Client: The site's only tryptophan sits on a helix of the target, a carboxymuconolactone decarboxylase family protein. What can a 64-residue minibinder make of this mostly helical surface?

Target sequence: MTQSPTSSPEMTSILEPIRRQLGFIPNLLDELKKNPAVLRTYLQGQQALASGMLSPREQQAVQLRVSVMNQCTYCQAAHRWLGKQVGLTGEEIQTIERGEVPPKDTDLAGVIHATSLLFERKGWLNPETLQMLERQGVSREKLYEIIAYIGLKTISNYINHVAHTPIDSQFTSSGSQV

Starting binder: QELTEEEKRERRREAAELMQSVFDLVLRLAPKLGPEERKILFDFYVAIMDKIFENNPDLLYDFL

A model of the two together, with the target as the first chain:
Amino acid sequence: MTQSPTSSPEMTSILEPIRRQLGFIPNLLDELKKNPAVLRTYLQGQQALASGMLSPREQQAVQLRVSVMNQCTYCQAAHRWLGKQVGLTGEEIQTIERGEVPPKDTDLAGVIHATSLLFERKGWLNPETLQMLERQGVSREKLYEIIAYIGLKTISNYINHVAHTPIDSQFTSSGSQV
Amino acid sequence: QELTEEEKRERRREAAELMQSVFDLVLRLAPKLGPEERKILFDFYVAIMDKIFENNPDLLYDFL
Repeated sequence: MTQSPTSSPEMTSILEPIRRQLGFIPNLLDELKKNPAVLRTYLQGQQALASGMLSPREQQAVQLRVSVMNQCTYCQAAHRWLGKQVGLTGEEIQTIERGEVPPKDTDLAGVIHATSLLFERKGWLNPETLQMLERQGVSREKLYEIIAYIGLKTISNYINHVAHTPIDSQFTSSGSQV
Repeated sequence: QELTEEEKRERRREAAELMQSVFDLVLRLAPKLGPEERKILFDFYVAIMDKIFENNPDLLYDFL
């Protein structure tokens, strides 16, 4: 009958290291606290993927690309900001948002391409496409991590649509450097 | 004494796995504890997570 102690006050405590390190709690996480099972699903999935084969730059590129394709302006702003923290340039960010393959030798070209194809084709990639992506540096392991990010970002993207989550000023402040 | 790219990735993987373990432990234990024990648990949690983030700041970004 009663709610679990992890439903609200414990979820605030779970997020305390984030608040201490970032200086604020992103509005998405405040929204996810409304359902502790969803918050746990999202955070534990993200933490598991952090130890995978995608680099931090690749992780942010994938999440930004998914958020653009799912039309989530909140997550687009968040991942632009996070992308800068892991070394994405403004040019790389724009390329990701347009879904283009960067023109120079870059570690991101394969994962941007794979993300768009997986999303557009709902995972139906033929053998020739899989071979091409492998030549672009997208191993089967990375491909499956991209699929997992499509799933996880759809959770946050759709929740932001439902909640009309306001974009944190920290993600949109043009004069602010973090 | 420069770490290879593989060694850097392995160290980041180990830190991420530690973070996951601490997070999972706290989620599992907190509902089973009274208020005083929960405070002790969360103080430990915050201290460990702060240390993990100090040594691995890009893991902080995995919360979004």

Consultant: We can compare candidates, each made from the best design so far. All structures and binding effects here are computed, and none is measured.

Client: Take glutamate in place of Gln20, arginine in place of Tyr45 and glutamate in place of Asp62, one on each binder helix. Gln20 meets the target's Gln47 and Ala48, Tyr45 lies on its Ile14 and Pro17 and hydrogen-bonds to the Ile14 backbone, and Asp62 touches its Ala50.

Consultant: This candidate is predicted to bind far worse. No reliable bound arrangement emerges, so there are no new contacts to interpret. Putting a charge against nonpolar Ile14 and Pro17 could be costly, but any of the mutations may be responsible.

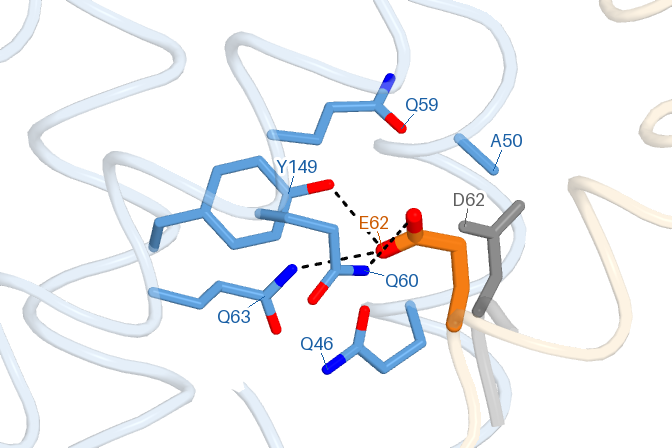
Glutamate in place of Asp62, near the target's Gln46, Ala50 and Gln59, with the old side chain gray, the new one orange and target residues blue. Only one of the repeated predictions is pictured each time, with dashes for its possible hydrogen bonds; some don't hold up in repeat predictions, and the text doesn't count them.

Client: What about histidine in place of Arg9, tyrosine in place of Leu27 and serine in place of Leu64? Arg9 grazes the target's Met53, and Leu27 meets its Ile14 and Arg40. Leu64, the binder's last residue, nestles against the target's Pro26, Leu82 and Phe171, its backbone hydrogen-bonded to Tyr42 and Lys153.

Consultant: The modelled interaction gets weaker. His9 rests on Met53 and Tyr27 keeps the same partners. Ser64 retains the backbone bonds but leaves Pro26 and Phe171. A polar side chain may suit that greasy pocket poorly, though its effect isn't isolated.

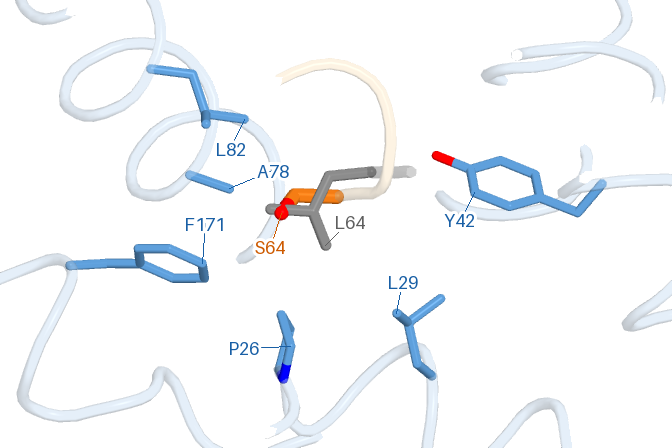
Serine in place of Leu64, with the target's Pro26, Tyr42, Leu82 and Phe171.

Client: And serine in place of Asp62 alone, where the aspartate touches the target's Ala50?

Consultant: It scores above the starting design and is carried forward. Ser62 only brushes the target's Gln46, Gln47 and Ala50, while the binder's Phe53 gains contact with the target's Ile18. The likely benefit is removing a charge that had no salt-bridge partner to repay its loss of water.

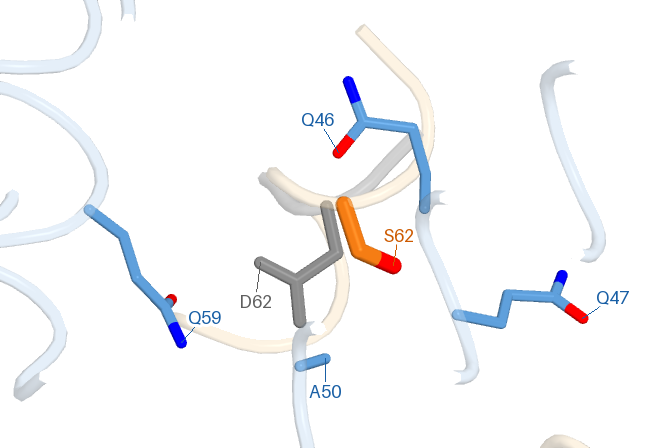
Serine in place of Asp62, beside the target's Gln46, Gln47 and Ala50.

Client: Phe53, on the binder's second helix, now covers the target's Pro17, Ile18 and Gln21. How does tryptophan in place of Phe53 fare?

Consultant: It is expected to be a weaker binder, so phenylalanine stays. Trp53 has the same neighbours, but elsewhere some contacts form and others go, including that between the binder's Phe23 and the target's Gln47. The larger ring may nudge the helices out of position.

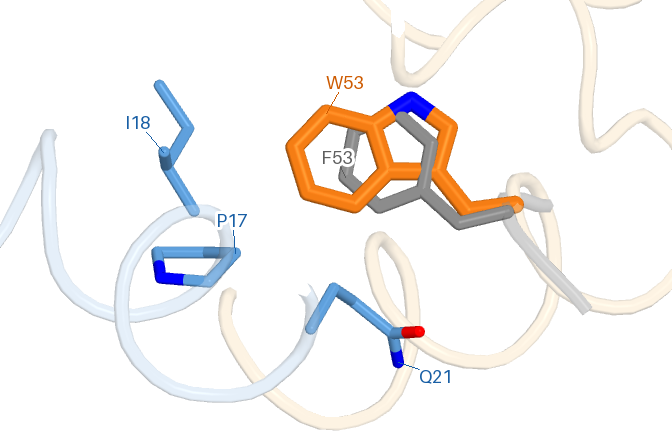
Tryptophan in place of Phe53, with the target's Pro17, Ile18 and Gln21.

Client: Consider leucine in place of Arg9, phenylalanine in place of Tyr45 and tryptophan in place of Leu64. The old residues sit at the target's Met53, its Ile14 and Pro17, and its Leu82 pocket, respectively.

Consultant: That combination scores below the best design so far. Leu9 leaves Met53, and Phe45 lacks the hydroxyl that bonded to the Ile14 backbone. Trp64 reaches the target's Ile18, Leu22 and Leu29, but its backbone bonds to His79 instead of Tyr42 and Lys153. The lost hydrogen bonds could outweigh the added nonpolar contact, although no single mutation can be blamed.

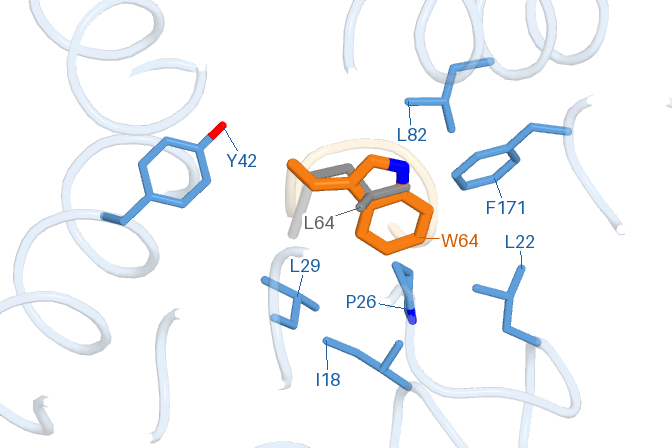
Tryptophan in place of Leu64, among the target's Ile18, Leu22, Pro26 and Leu82.

Client: Suppose we have glycine in place of Phe23, methionine in place of Phe42 and leucine in place of Tyr61. On the target, Phe23 contacts Ile14, Leu43, Gln44 and Gln47; Phe42 contacts Glu10, Ser13 and Ile14; and Tyr61 contacts Leu82, Gln85 and Val86.

Consultant: The candidate is predicted to bind worse. Gly23 hardly reaches Ile14, Met42 keeps only Ser13, and Leu61 only Leu82. Losing the broad aromatic faces probably leaves gaps, and glycine can also loosen a helix, but the shares can't be separated.

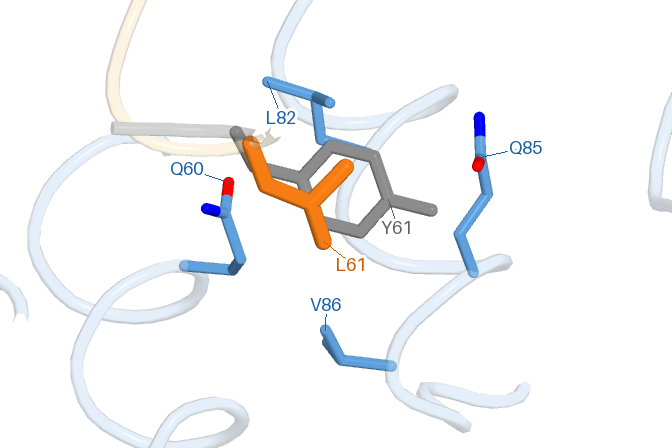
Leucine in place of Tyr61, with the target's Leu82, Gln85 and Val86.

Client: On the binder's first helix, Arg13 leans on the target's Ser51 and hydrogen-bonds to its backbone. What does lysine in place of Arg13 do?

Consultant: Predicted binding is about the same, and arginine is kept. Lys13 still touches Ser51 without the hydrogen bond, suggesting that this bond adds little.

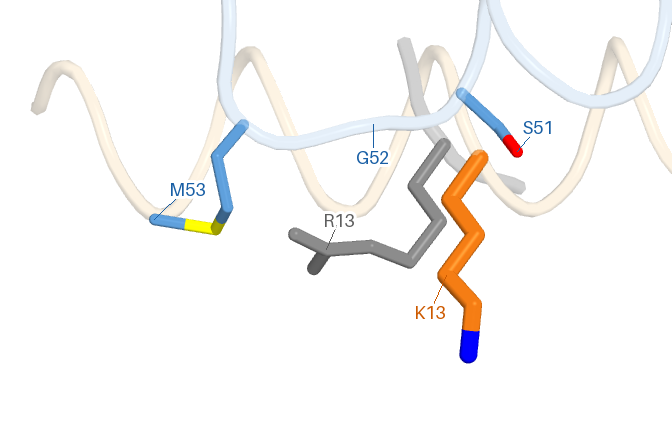
Lysine in place of Arg13, near the target's Ser51, Gly52 and Met53.

Client: Its neighbour Arg12 hydrogen-bonds to the target's Gln59 and Ala50 backbone, and rests on Pro56. What about phenylalanine in place of Arg12?

Consultant: It scores level with the best design so far and isn't adopted. Phe12 merely skims Ala50. Water may compete well for the arginine's polar partners, making those bonds cheap to lose.

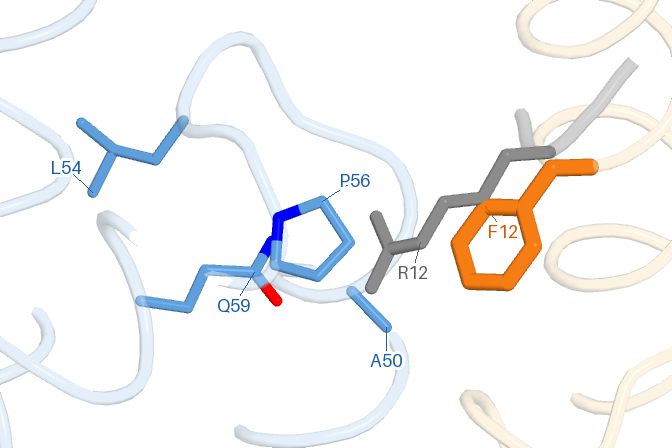
Phenylalanine in place of Arg12, with the target's Ala50, Pro56 and Gln59.

Client: Then take lysine in place of Phe23 alone, replacing the ring that lies among the target's Ile14, Leu43, Gln44 and Gln47.

Consultant: The modelled interaction weakens. Lys23 holds only Ile14, and the binder's Gln20 loses its hold on the target's Gln47. This patch appears to need a broad nonpolar side chain, which neither lysine nor the earlier glycine supplies.

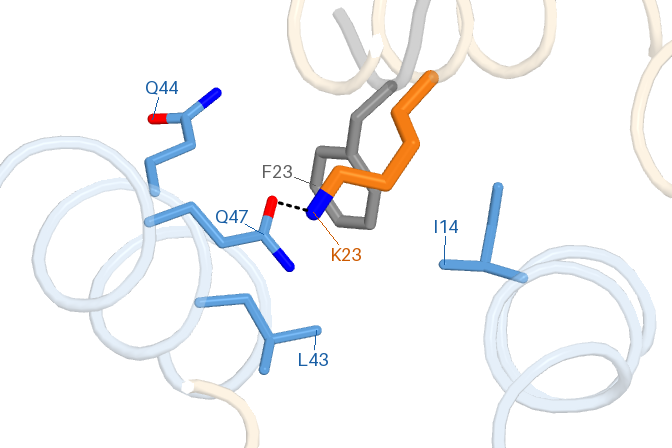
Lysine in place of Phe23, with the target's Ile14, Leu43, Gln44 and Gln47.

Client: Back at the target's Pro17, Ile18 and Gln21, how does isoleucine in place of Phe53 compare?

Consultant: It is expected to bind about as well, so nothing is carried forward. Ile53 touches only Gln21, while the binder's Leu64 picks up the target's Leu29 and Gln46. Given the tryptophan result, this position seems to tolerate less bulk more readily than more.

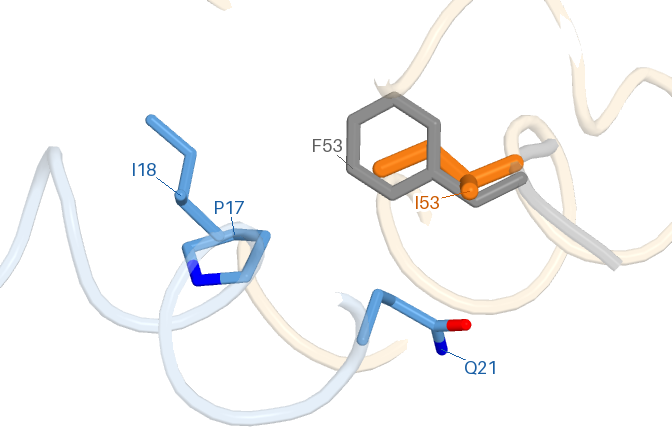
Isoleucine in place of Phe53, with the target's Pro17, Ile18 and Gln21.

Client: Val46, on the binder's second helix, sits against the target's Glu16, Pro17 and Arg20. What happens with isoleucine in place of Val46?

Consultant: The modelled interaction is essentially unchanged, and valine remains. Ile46 meets the same residues, so its extra carbon apparently finds nothing useful to fill.

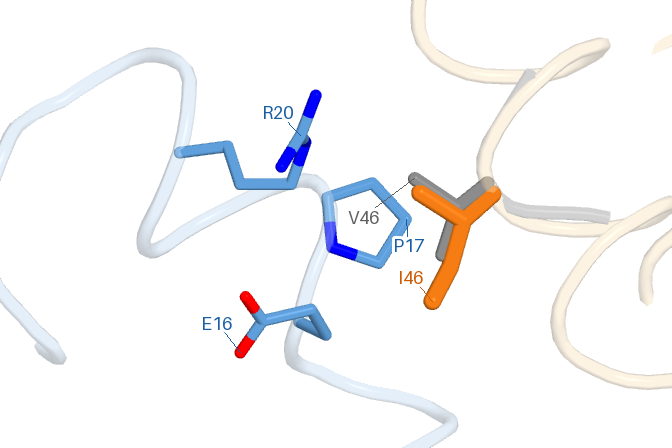
Isoleucine in place of Val46, beside the target's Glu16, Pro17 and Arg20.

Client: And valine in place of Leu64, in the pocket of the target's Pro26, Leu82 and Phe171?

Consultant: The two score about equally, and leucine stays. Val64 gives up Pro26 and Phe171 but keeps Leu82 and the backbone bonds to the target's Tyr42 and Lys153. Serine lost those same contacts, so its candidate's predicted decline may reflect polarity or the accompanying mutations.

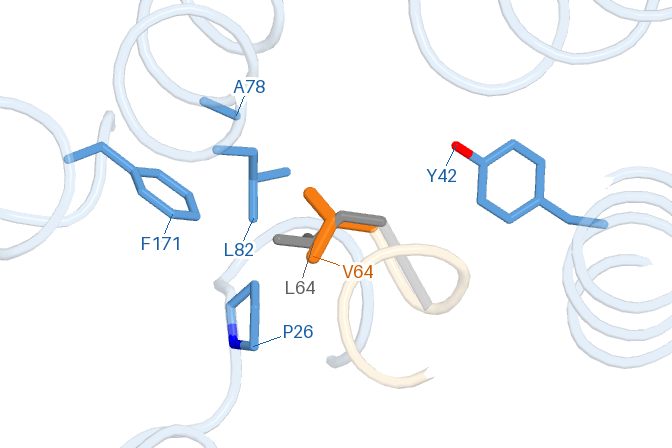
Valine in place of Leu64, with the target's Pro26, Tyr42, Leu82 and Phe171.

Client: The binder's Arg38 forms a salt bridge with the target's Glu10. What about lysine in place of Arg38?

Consultant: Predicted binding holds steady, and the mutation is set aside. Lys38 makes the same bridge, so either positive side chain seems to serve.

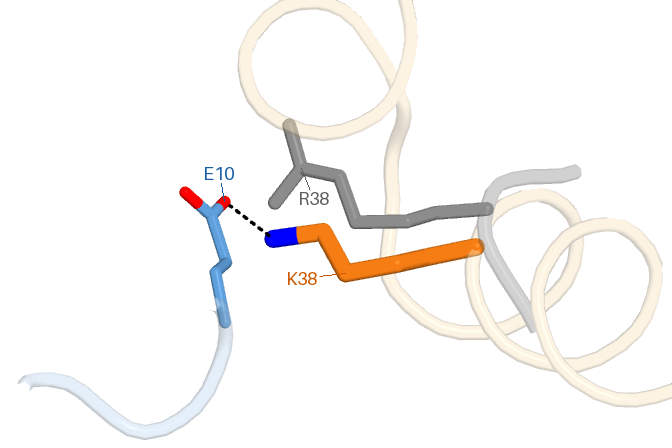
Lysine in place of Arg38, with the target's Glu10.

Client: Leu60, on the binder's third helix, rests on the target's Ile18, Gln21 and Leu22. How does isoleucine in place of Leu60 do?

Consultant: It is expected to be a stronger binder and becomes the best design so far. Ile60 keeps the same partners, while the binder's Tyr61 gains the target's Trp81 and a backbone hydrogen bond to Gln60. Some contacts are lost elsewhere. Branching nearer the backbone may seat this helix better, though the contacts don't settle the reason.

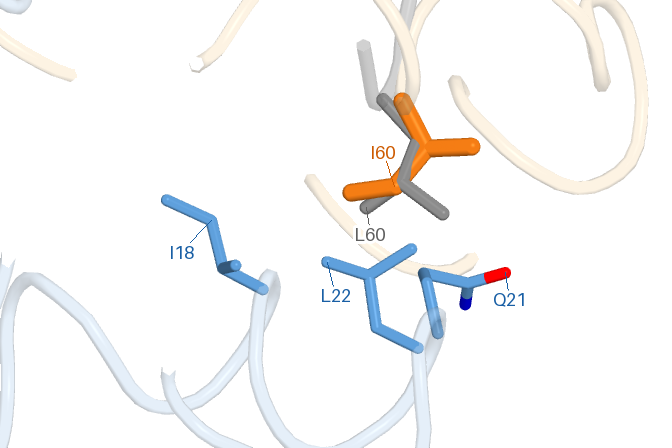
Isoleucine in place of Leu60, against the target's Ile18, Gln21 and Leu22.

Client: Along the binder's first helix, take valine in place of Ala16, aspartate in place of Arg28 and glycine in place of Ala30. Ala16 touches the target's Ala50 and Ser51; the others have no lasting target contact.

Consultant: This candidate is predicted to bind better, and all three mutations carry forward. Val16 rests on Ser51, Asp28 forms a salt bridge with the target's Arg40, and Gly30 grazes its Glu10. The binder's Asp24 also gains a hydrogen bond to the target's Gln44. Reversing the charge near Arg40 is a plausible reason, but no candidate tests it alone.

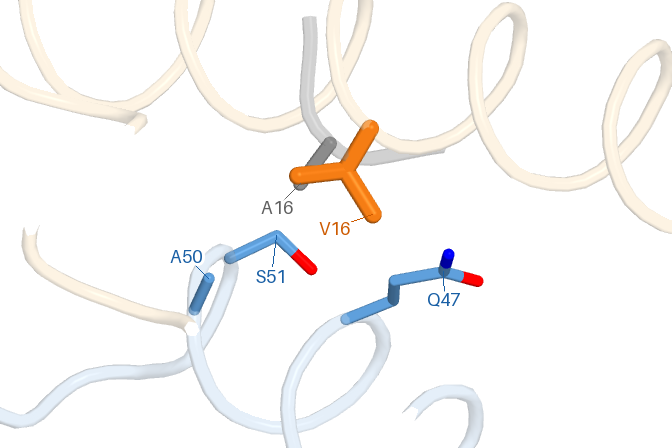
Valine in place of Ala16, with the target's Gln47, Ala50 and Ser51.

Client: In this new setting, what of valine in place of Leu64, which still contacts the target's Pro26, Leu82 and Phe171?

Consultant: It scores about the same, so leucine is retained. This time Val64 keeps all those contacts, along with the backbone bonds to the target's Tyr42 and Lys153. Either compact nonpolar side chain appears to fit.

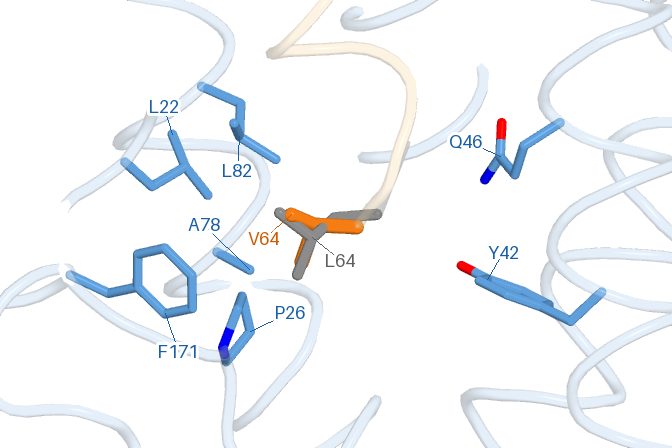
Valine in place of Leu64, amid the target's Pro26, Tyr42, Leu82 and Phe171.

Client: Which design comes out on top?

Consultant: The one carrying Val16, Asp28, Gly30, Ile60 and Ser62. It is predicted to bind far better than the start, with a confidently modelled interface.

Final binder: QELTEEEKRERRREAVELMQSVFDLVLDLGPKLGPEERKILFDFYVAIMDKIFENNPDLIYSFL

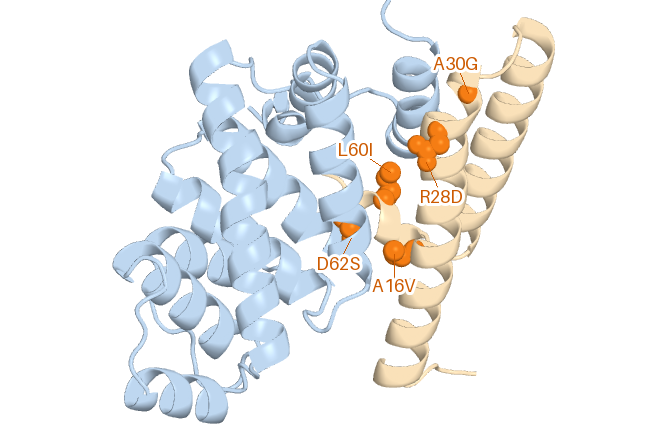
The final complex, with the target pale blue, the binder pale orange and side chains that differ from the start as orange spheres.

Client: So what does this target want from a binder?

Consultant: The predictions favor a nonpolar core: phenylalanine at binder position 23 against the target's Ile14 and Leu43, isoleucine at 60 against its Ile18 and Leu22, and phenylalanine or isoleucine at 53. Position 64 suits leucine or valine, with its backbone bonded to the target's Tyr42 and Lys153. The binder's Phe42, Tyr45 and Tyr61 look worth keeping, though they change only in combinations.

Around that core, the predictions favor a small neutral serine at 62 and, less certainly, an acidic residue at 28 facing the target's Arg40. Position 38 takes either arginine or lysine opposite its Glu10, while 12, 13 and 46 tolerate the replacements tried. Avoid lysine at 23, tryptophan at 53 and an unpaired acid at 62, and be wary of glycine at 23 and of serine or tryptophan at 64.